The target was the chemotaxis protein CheX from Alicyclobacillus.

Target sequence: MEILSPMTELIDGIGNALGTVLPLPVSLGTPDVVDGAVYQPEMGVLVGVTGDFRGRIIIQASQSVFSSFGMNMYGMALEGDMLESFVGEIGNMIAGSTCTVISQKGLTLDITPPTVLVGHTKLSGFAHALKIPVDIDGVGELQVLLVLEEHLSQQ

Starting nanobody, numbered sequentially along the chain: QVQLQESGGGLVQPGGSLRLSCAASGRTFIIYFSSWFRQAPGKEREFVATAFGATGKTFYADSVQGRFTVSRDNAKNTVYLQMNSLKPEDTAVYYCAIFAKSPGERGKFYWGQGTQVTVSS

Predicted starting complex, target first:
């Protein structure tokens, strides 16, 4: 019997959450390690995490990708502050579903309310982050950043 | 499956008020956001109001800003639209729309059957 690493379980949980929350087919690409700083494209949502993982999960994409989610999920074009609140809702939906999937794997993940990030930003203050590209069929690409403390995976 | 039932529509004079309710029922589900749309005869369905759960914010179409208030009662899985200072232009069928997810299913919009609001002297 093989026991997957906690990090592998988290990535699989995020993939499952994306696939069940969004009404569109999603495909996860190959994770890549990034060092020191990451530049956000236009919009993102940050969710803090504790429990078996500690740090932040960030979901980011262009404004046009999030607007397309609005059209597909909400049924209308979203702009301005309404789009920002919708992006926060996207983060909340994905994080909540991840918590559910992770608990079924015997792990615990506690999350914070989402923080919406607007504008091209530099994210720093970490040694390493794991960047997971995600293709959304018919819409475009988003990225999931796992900015986690190194000792979380020692189990 | 989630099922929605709107109520509270009716005939009201200009300047009057109505409170619409939208009760959501079904097996276990989580409601992520709740919206009201309306459709007047011969026109396309248009956005009226929405309430986002995570941010706690509400948004309104310009035509109803300041007159309508959307709210939620999570314990009852019910969404409300308080409509004040009603005008003949508010005459329409009002639809509740909820984006919700049940375990093992994709999230999606659920729509009610609609409730008629008529504002007339």
């Amino acid at each position: 019997m093989e026991i997957l690493s906690p990090m592998t379980e988290l990535i699989d949980g995020i993939g499952n959450a994306l696939g069940t929350v969004l009404p569109l087919p999603v495909s996860l690409g190959t994770p890549d390690v990034v060092d020191g700083a990451v530049y956000q494209p236009e919009m993102g949502v940050l969710v803090g995490v504790t429990g078996d993982f500690r740090g932040r999960i960030i979901i980011q994409a262009s404004q046009s990708v999030f607007s397309s989610f609005g059209m597909n999920m909400y049924g209308m074009a979203l702009e301005g502050d309404m789009l920002e609140s919708f992006v926060g809702e996207i983060g909340n939906m994905i994080a909540g579903s991840t918590c559910t999937v992770i608990s079924q794997k015997g792990l615990t993940l506690d999350i914070t309310p989402p923080t919406v990030l607007v504008g091209h930003t530099k994210l720093s203050g970490f040694a390493h982050a794991l960047k997971i590209p995600v293709d959304i069929d018919g819409v475009g690409e988003l990225q999931v950043l796992l900015v986690l403390e190194e000792h979380l995976s020692q189990q | 499956q989630v099922q929605l039932q709107e109520s509270g529509g009716g005939l009201v004079q200009p300047g009057g008020s109505l409170r619409l309710s939208c009760a959501a029922s079904g097996r276990t589900f989580i409601i992520y956001f709740s919206s009201w749309f309306r459709q007047a005869p011969g026109k396309e369905r248009e956005f009226v109001a929405t309430a986002f759960g995570a941010t706690g914010k509400t948004f309104y179409a310009d035509s109803v800003q300041g007159r309508f208030t959307v709210s939620r009662d999570n314990a009852k899985n019910t969404v409300y639209l308080q409509m004040n200072s009603l005008k003949p232009e508010d005459t329409a069928v009002y639809y509740c729309a909820i984006f919700a997810k049940s375990p093992g299913e994709r999230g999606k919009f659920y729509w009610g059957q609609g409730t008629q609001v008529t504002v007339s002297s």

All structures and binding effects described here were predicted by computer rather than measured.

## Step 1: Ser35 and Thr50

The starting nanobody, serving as the template, received Ser35→Phe + Thr50→Arg. Ser35 had grazed the target's Tyr74, while Thr50 had hydrogen-bonded to it and packed against it. The verdict was that the variant was predicted to bind far worse. No reliable pose emerged, perhaps because two bulky side chains crowded Tyr74.

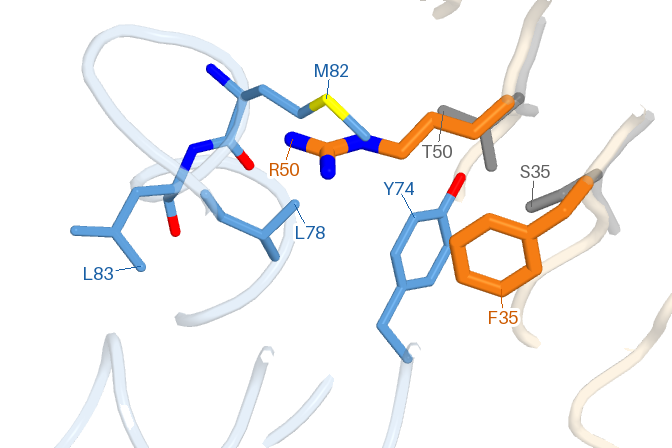
Ser35→Phe + Thr50→Arg, overlaid on the template's pose near Tyr74 and Met82, with old side chains gray, new ones orange and target residues blue. In every panel, a dashed line is a polar contact in that particular model; a bond that most other predictions lack is treated as absent in the text.

## Step 2: Glu105

Glu105→Tyr changed a CDR3 residue with no lasting target contact. It probably left the binder holding on about as tightly, and the template was kept. The tyrosine found no steady partner either, which suggests that this position lay outside the interface.

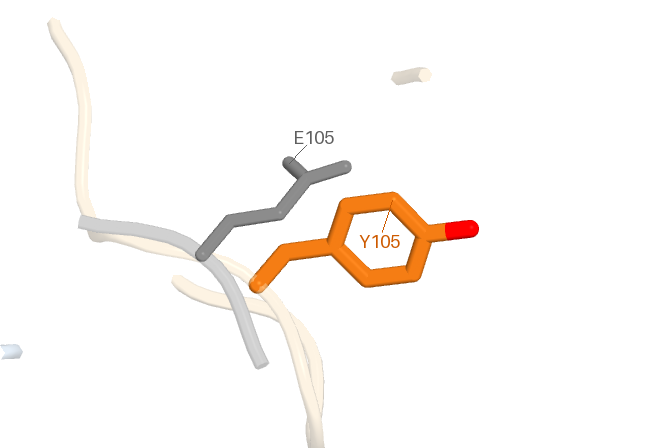
Glu105→Tyr, with no target residue near enough to draw.

## Step 3: Tyr32 and Phe99

Tyr32→Lys + Phe99→Ile replaced two rings that lay against the target's Met93, with Phe99 also reaching Met73. The predicted grip loosened greatly, and the model could not place the binder with confidence. Methionine packs well against aromatic faces, which neither replacement offered.

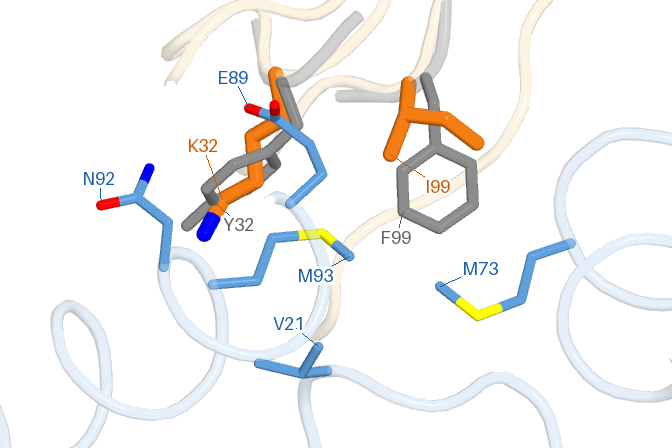
Tyr32→Lys + Phe99→Ile, overlaid on the template's pose near the target's Met73 and Met93.

## Step 4: Ser35, Lys57, Lys101 and Phe109

Next came Ser35→Val + Lys57→His + Lys101→Tyr + Phe109→Tyr. On the target, Ser35 had brushed Tyr74, Lys57 Ser85, and Lys101 Thr20 and Ser97, while Phe109 had packed against Met73. Versus the template, the variant was predicted to bind about equally well and was not adopted.

Val35 packed on Tyr74, His57 hydrogen-bonded to Ser85, and Tyr109 added a bond to the Val21 backbone. Tyr101 only skimmed the surface, and the binder's Phe33 lost contact with Glu89. New hydrogen bonds may gain little when they merely replace bonds to water.

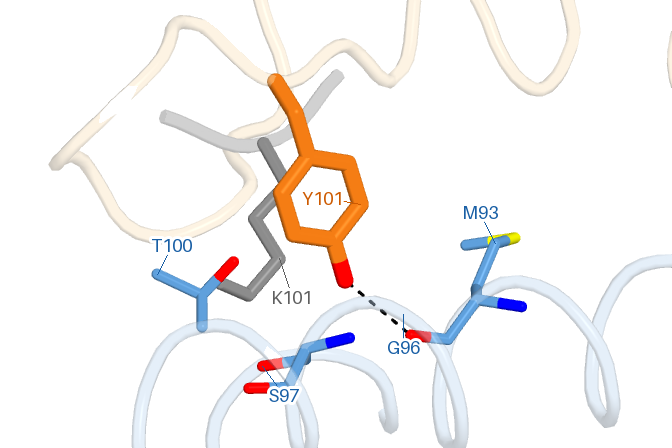
Lys101→Tyr near the target's Ser97 and Thr100, with the template overlaid on the new pose.

## Step 5: Phe59

Phe59→Gly removed a CDR2 ring that rested on the target's Asp81, Met82 and Ser85. Relative to the template, this made a far poorer predicted binder, with no dependable pose. Glycine probably left that stretch of helix uncovered and may also have loosened the binder's backbone.

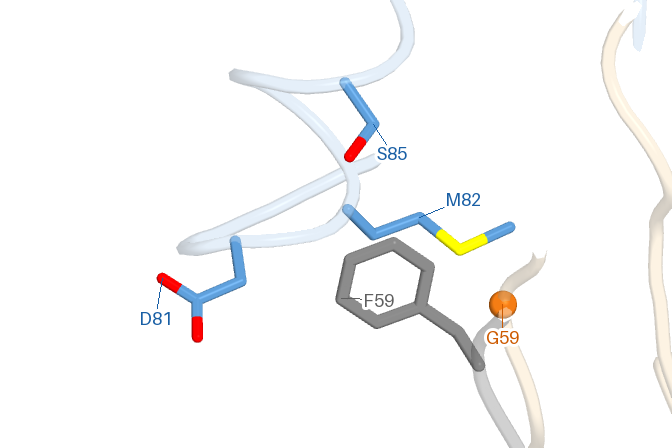
Phe59→Gly beside the target's Asp81, Met82 and Ser85.

## Step 6: Phe52, Thr55, Phe99 and Phe109

This step combined Phe52→Leu + Thr55→Ala + Phe99→Met + Phe109→Ile. Phe52 had covered the target's Met82, Ser85, Phe86 and Glu89, and Thr55 had touched Ser85. Phe99 and Phe109 had shared Met73, with Phe99 also on Met93. As it turned out, predicted binding was far worse, and no convincing complex formed. The replacements were all nonpolar, so hydrophobicity alone apparently could not stand in for the original shapes.

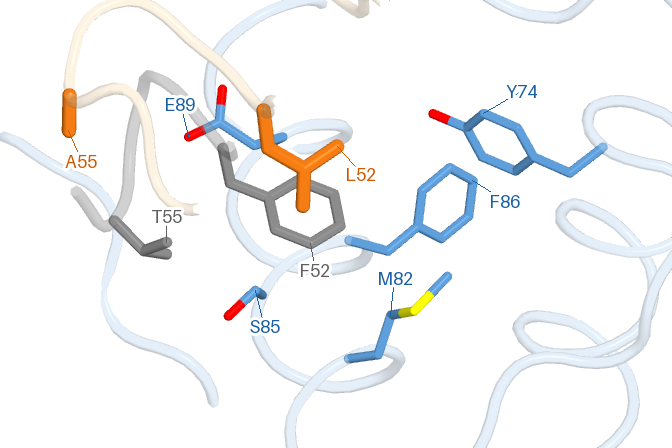
Phe52→Leu + Thr55→Ala near the target's Met82, Ser85, Phe86 and Glu89.

## Step 7: Ser35

Ser35→Arg lengthened a CDR1 side chain that had hardly reached the target's Tyr74. It probably left the binder holding on more tightly, and the variant became the template.

Arg35 packed against Tyr74 and hydrogen-bonded to its backbone. A long, flexible side chain with donors at its tip seems suited to doing both. Elsewhere, the binder's Lys101 gained bonds to Thr20 and Ser97, while its Phe47 slipped off Tyr74 and Met76.

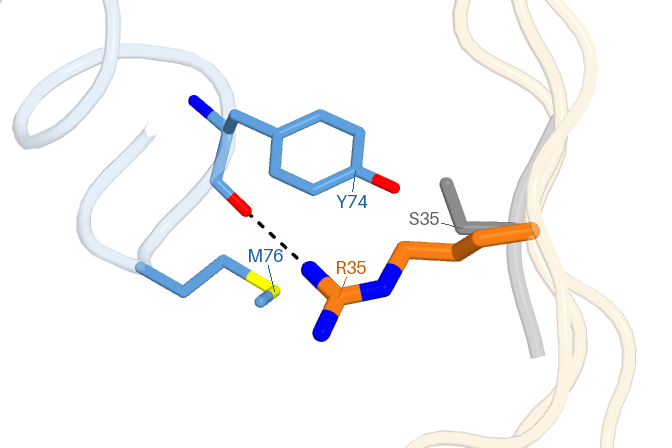
Ser35→Arg beside the target's Tyr74 and Met76.

## Step 8: Ile30, Phe33, Gly53 and Phe99

The mutations were Ile30→Arg + Phe33→Met + Gly53→Asn + Phe99→Tyr. Ile30 had no steady partner, and Phe33 had packed on the target's Tyr74, Phe86 and Glu89. Gly53 had bonded to Glu89 through its backbone, and Phe99 had lain on Met73 and Met93. The predicted grip tightened, and all four were carried forward.

Met33 and Asn53 preserved the earlier contacts, and Arg30 just reached the target's Thr100. Tyr99 kept both methionines, added packing on Pro23 and hydrogen-bonded to the Val21 backbone, although Lys101 lost its recent bonds. Adding a hydroxyl while keeping the ring is a plausible source of the gain, but it was never tested alone.

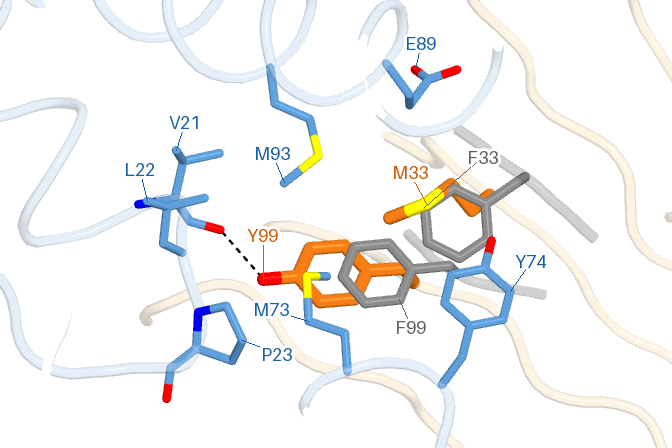
Phe33→Met + Phe99→Tyr among the target's Val21, Pro23, Met73, Tyr74 and Met93.

## Step 9: Thr50 and Phe52

Thr50→Tyr + Phe52→Leu altered the threonine bonded to the target's Tyr74 and the ring spanning Tyr74, Met82, Ser85 and Phe86. Against the template, the pair was predicted to bind far worse, with no trustworthy pose. Tyrosine may have been too large for position 50, or leucine too small for position 52.

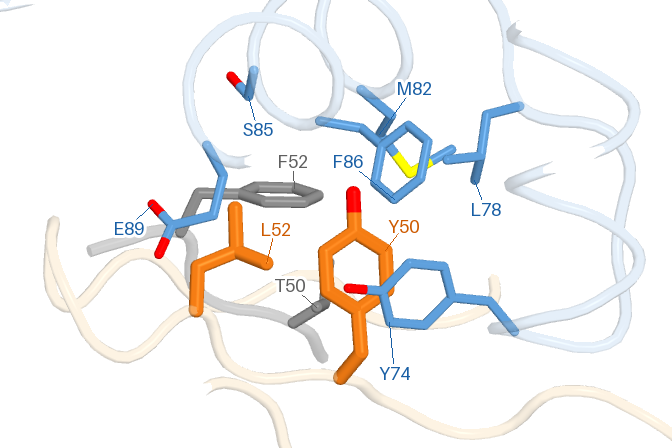
Thr50→Tyr + Phe52→Leu around the target's Tyr74, Met82 and Phe86.

## Step 10: Phe29 and Gly107

In Phe29→Pro + Gly107→Ala, the phenylalanine had no stable target contact, while the glycine had a backbone-to-backbone hydrogen bond with the target's Thr20. Relative to the template, the pair made a better predicted binder and was carried forward.

Ala107 kept that bond and laid its methyl group against Val21, while Pro29 stayed clear of the target. The binder's Met33 and Phe109 gained packing on Met73, though its Thr55 lost a bond to Ser85. Both mutations restrict backbone motion, so stiffer loops may have helped alongside the added packing.

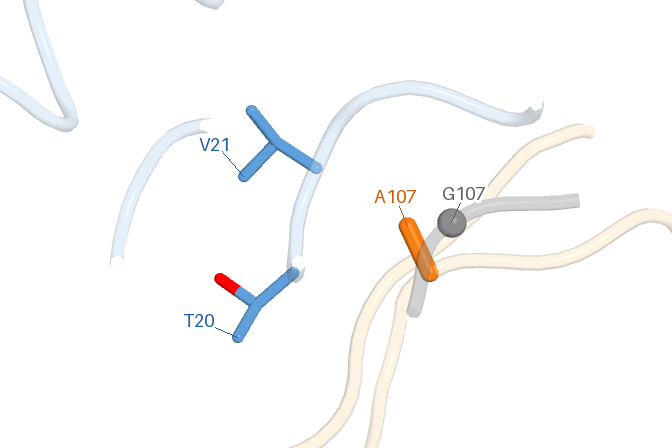
Gly107→Ala beside the target's Thr20 and Val21.

## Step 11: Phe59

Phe59→Asn put a small amide in place of the ring on the target's Asp81, Met82 and Ser85. The upshot was far worse predicted binding and no credible pose. Although asparagine could in principle bond to aspartate or serine, this patch seemed to need a broad nonpolar face.

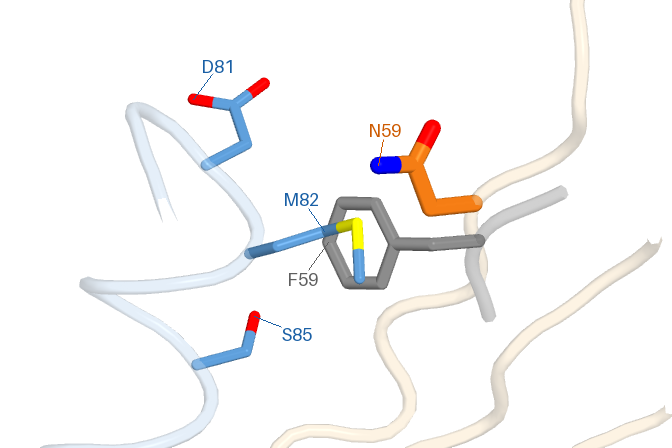
Phe59→Asn facing the target's Asp81, Met82 and Ser85.

## Step 12: Arg35 and Lys101

Arg35→Ser + Lys101→Gly shortened the arginine that gripped the target's Tyr74 and the lysine that lay on Thr20. The pair probably left the binder holding on less tightly, so the template stayed.

Ser35 only grazed Tyr74, and Gly101 had no steady contact. The binder's Phe52 also lost Tyr74, while its Arg30 gained a bond to the Gly96 backbone. The decline fits the benefit of arginine in step 7, though losing the lysine may have contributed.

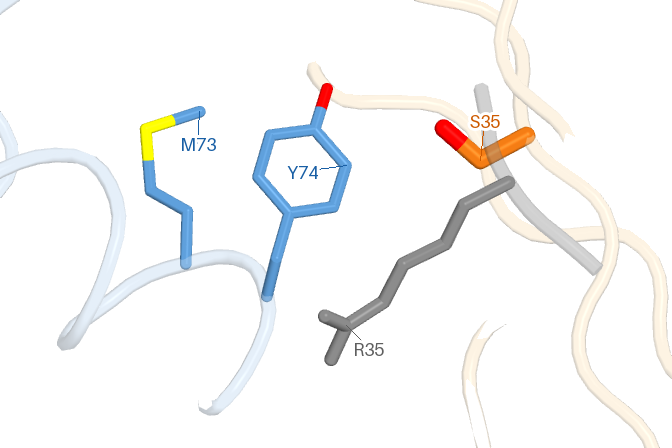
Arg35→Ser beside the target's Met73 and Tyr74.

## Step 13: Tyr32, Met33, Thr50 and Phe59

The template next received Tyr32→Lys + Met33→Ile + Thr50→Val + Phe59→Ile. On the target, Tyr32 had touched Glu89 and Met93, and Met33 had met Met73, Tyr74, Phe86 and Glu89. Thr50 had bonded to Tyr74, and Phe59 had covered Asp81, Met82 and Ser85. The computed grip weakened sharply, leaving no reliable pose. Losing two rings and the threonine hydroxyl offered several possible causes.

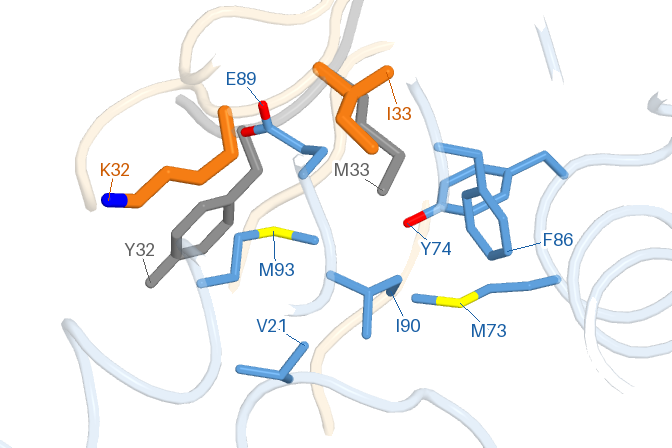
Tyr32→Lys + Met33→Ile near the target's Tyr74, Phe86, Glu89 and Met93.

## Step 14: Arg35 and Phe59

Arg35→Tyr + Phe59→Leu exchanged the arginine on the target's Tyr74 and the ring over Asp81, Met82 and Ser85. Versus the template, predicted binding was far worse, and the binder could not be placed with confidence. Tyrosine may have been too rigid to reach the Tyr74 backbone as arginine had, and leucine lacked phenylalanine's flat face.

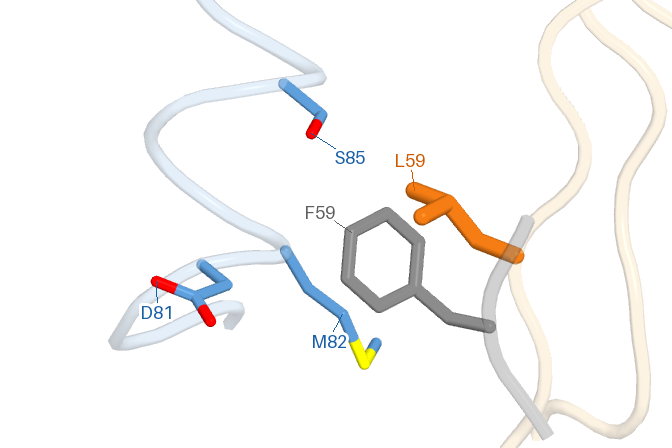
Phe59→Leu against the target's Asp81, Met82 and Ser85.

## Step 15: Phe59 and Tyr99

Phe59→His + Tyr99→Lys changed the ring on the target's Asp81, Met82 and Ser85, along with the tyrosine that met Val21, Pro23, Met73 and Met93. Compared with the template, this gave a far poorer predicted binder whose pose was unresolved. Histidine is smaller and more polar than phenylalanine, and lysine would have brought a charge among nonpolar residues.

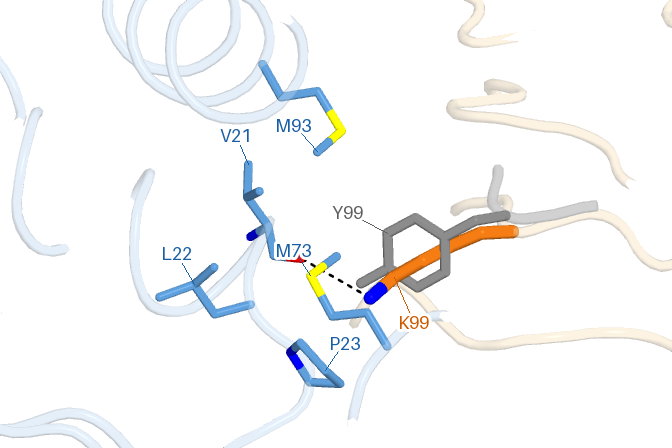
Tyr99→Lys near the target's Val21, Pro23, Met73 and Met93.

## Step 16: Met33, Phe52, Arg106 and Ala107

This step made Met33→Lys + Phe52→Val + Arg106→Lys + Ala107→Leu. Met33 and Phe52 had shared the target's Tyr74 and Phe86, among other neighbors. Arg106 had bonded to the Gly19 backbone, and Ala107 had met Thr20 and Val21. In the end, the variant was predicted to bind far worse and had no dependable pose. A buried charge at position 33, a gap at 52 or crowding at 107 could each have contributed.

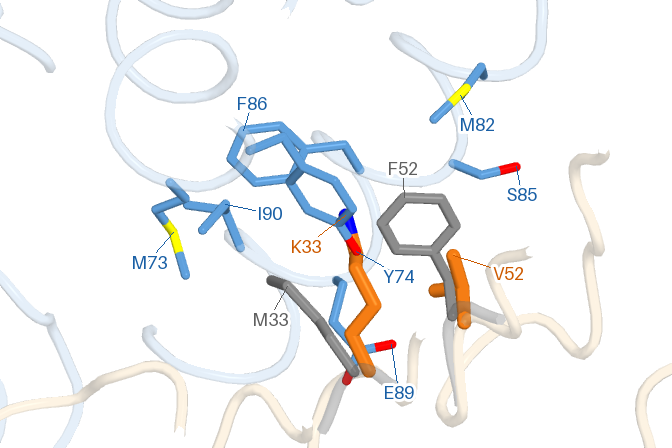
Met33→Lys + Phe52→Val, overlaid on the template's pose near the target's Tyr74, Phe86 and Glu89.

## Step 17: Met33, Arg35, Phe52 and Ala54

Met33→Leu + Arg35→Gln + Phe52→Tyr + Ala54→Ile altered three residues around the target's Tyr74, plus an alanine that bonded to Glu89 through its backbone and packed on Glu89, Asn92 and Pro114. The set probably left the binder holding on far less tightly, and no convincing complex emerged. Even fairly conservative changes may have added up to a poor fit on such a closely packed surface.

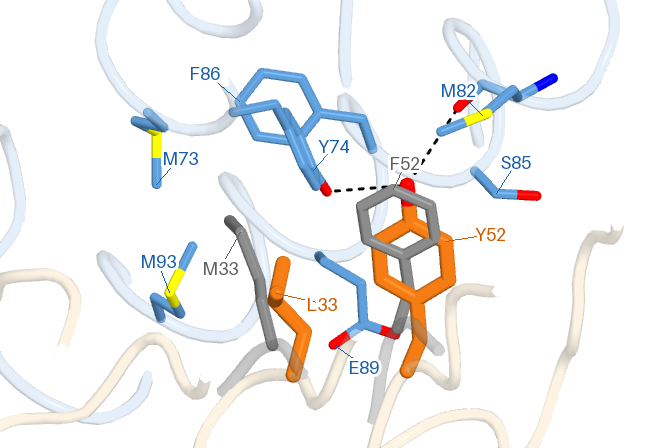
Met33→Leu + Phe52→Tyr near the target's Met73, Tyr74 and Phe86.

## Step 18: Tyr32, Met33, Phe52 and Ala54

In Tyr32→His + Met33→Glu + Phe52→Leu + Ala54→Leu, the residues at 32, 33 and 54 had all touched the target's Glu89, while Phe52 had packed on Tyr74, Ser85 and Phe86. The predicted grip slackened greatly, and the pose was uncertain. Glu33 would have put a negative charge beside Glu89, though the other mutations may share the blame.

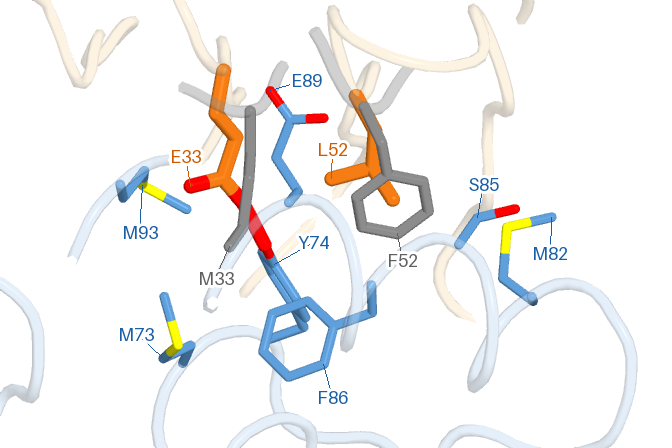
Met33→Glu + Phe52→Leu near the target's Tyr74, Phe86 and Glu89.

## The resulting design

The best design was the template from step 10, carrying Phe29→Pro + Ile30→Arg + Phe33→Met + Ser35→Arg + Gly53→Asn + Phe99→Tyr + Gly107→Ala. It was predicted to bind far better than the starting nanobody, with a confidently modelled interface.

Final sequence: QVQLQESGGGLVQPGGSLRLSCAASGRTPRIYMSRWFRQAPGKEREFVATAFNATGKTFYADSVQGRFTVSRDNAKNTVYLQMNSLKPEDTAVYYCAIYAKSPGERAKFYWGQGTQVTVSS

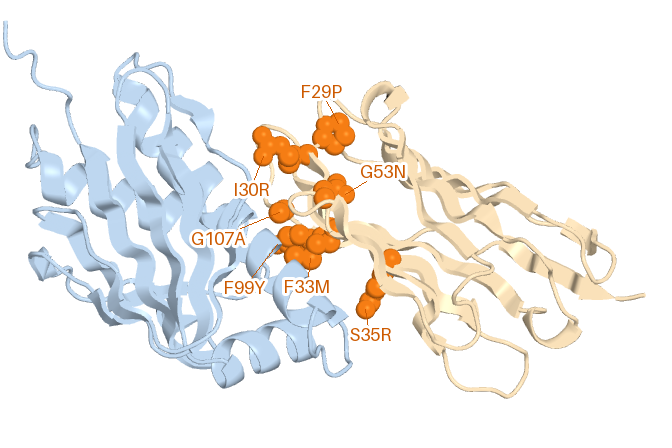
The final complex, with the target pale blue, the binder pale orange and the mutated side chains as orange spheres.

The predictions favored a binder that surrounded the target's Tyr74 with methionine at position 33, arginine at 35, a small hydroxyl-bearing threonine at 50 and phenylalanine at 52. They also favored phenylalanine at 59, over the target's Asp81, Met82 and Ser85. The evidence was most direct for Arg35 and Phe59, the interface positions that were mutated alone.

On the target's Met73 and Met93, the favored binder presented aromatic rings at 32, 99 and 109, with Tyr99 also bonding to the Val21 backbone. Small alanines fitted at 54 and 107. The backbone at 53 and 54 held the target's Glu89, while Arg106 and Ala107 bonded to the backbone of its Gly19 and Thr20.

The predictions argued against replacing Phe59 with a small or polar residue. Less directly, since these changes came in groups, they disfavored losing the other interface rings, placing a charge at 33 or 99, and adding bulk at 50 or 54. The best gains came from keeping the existing packing and extending it toward nearby target backbone and nonpolar surface.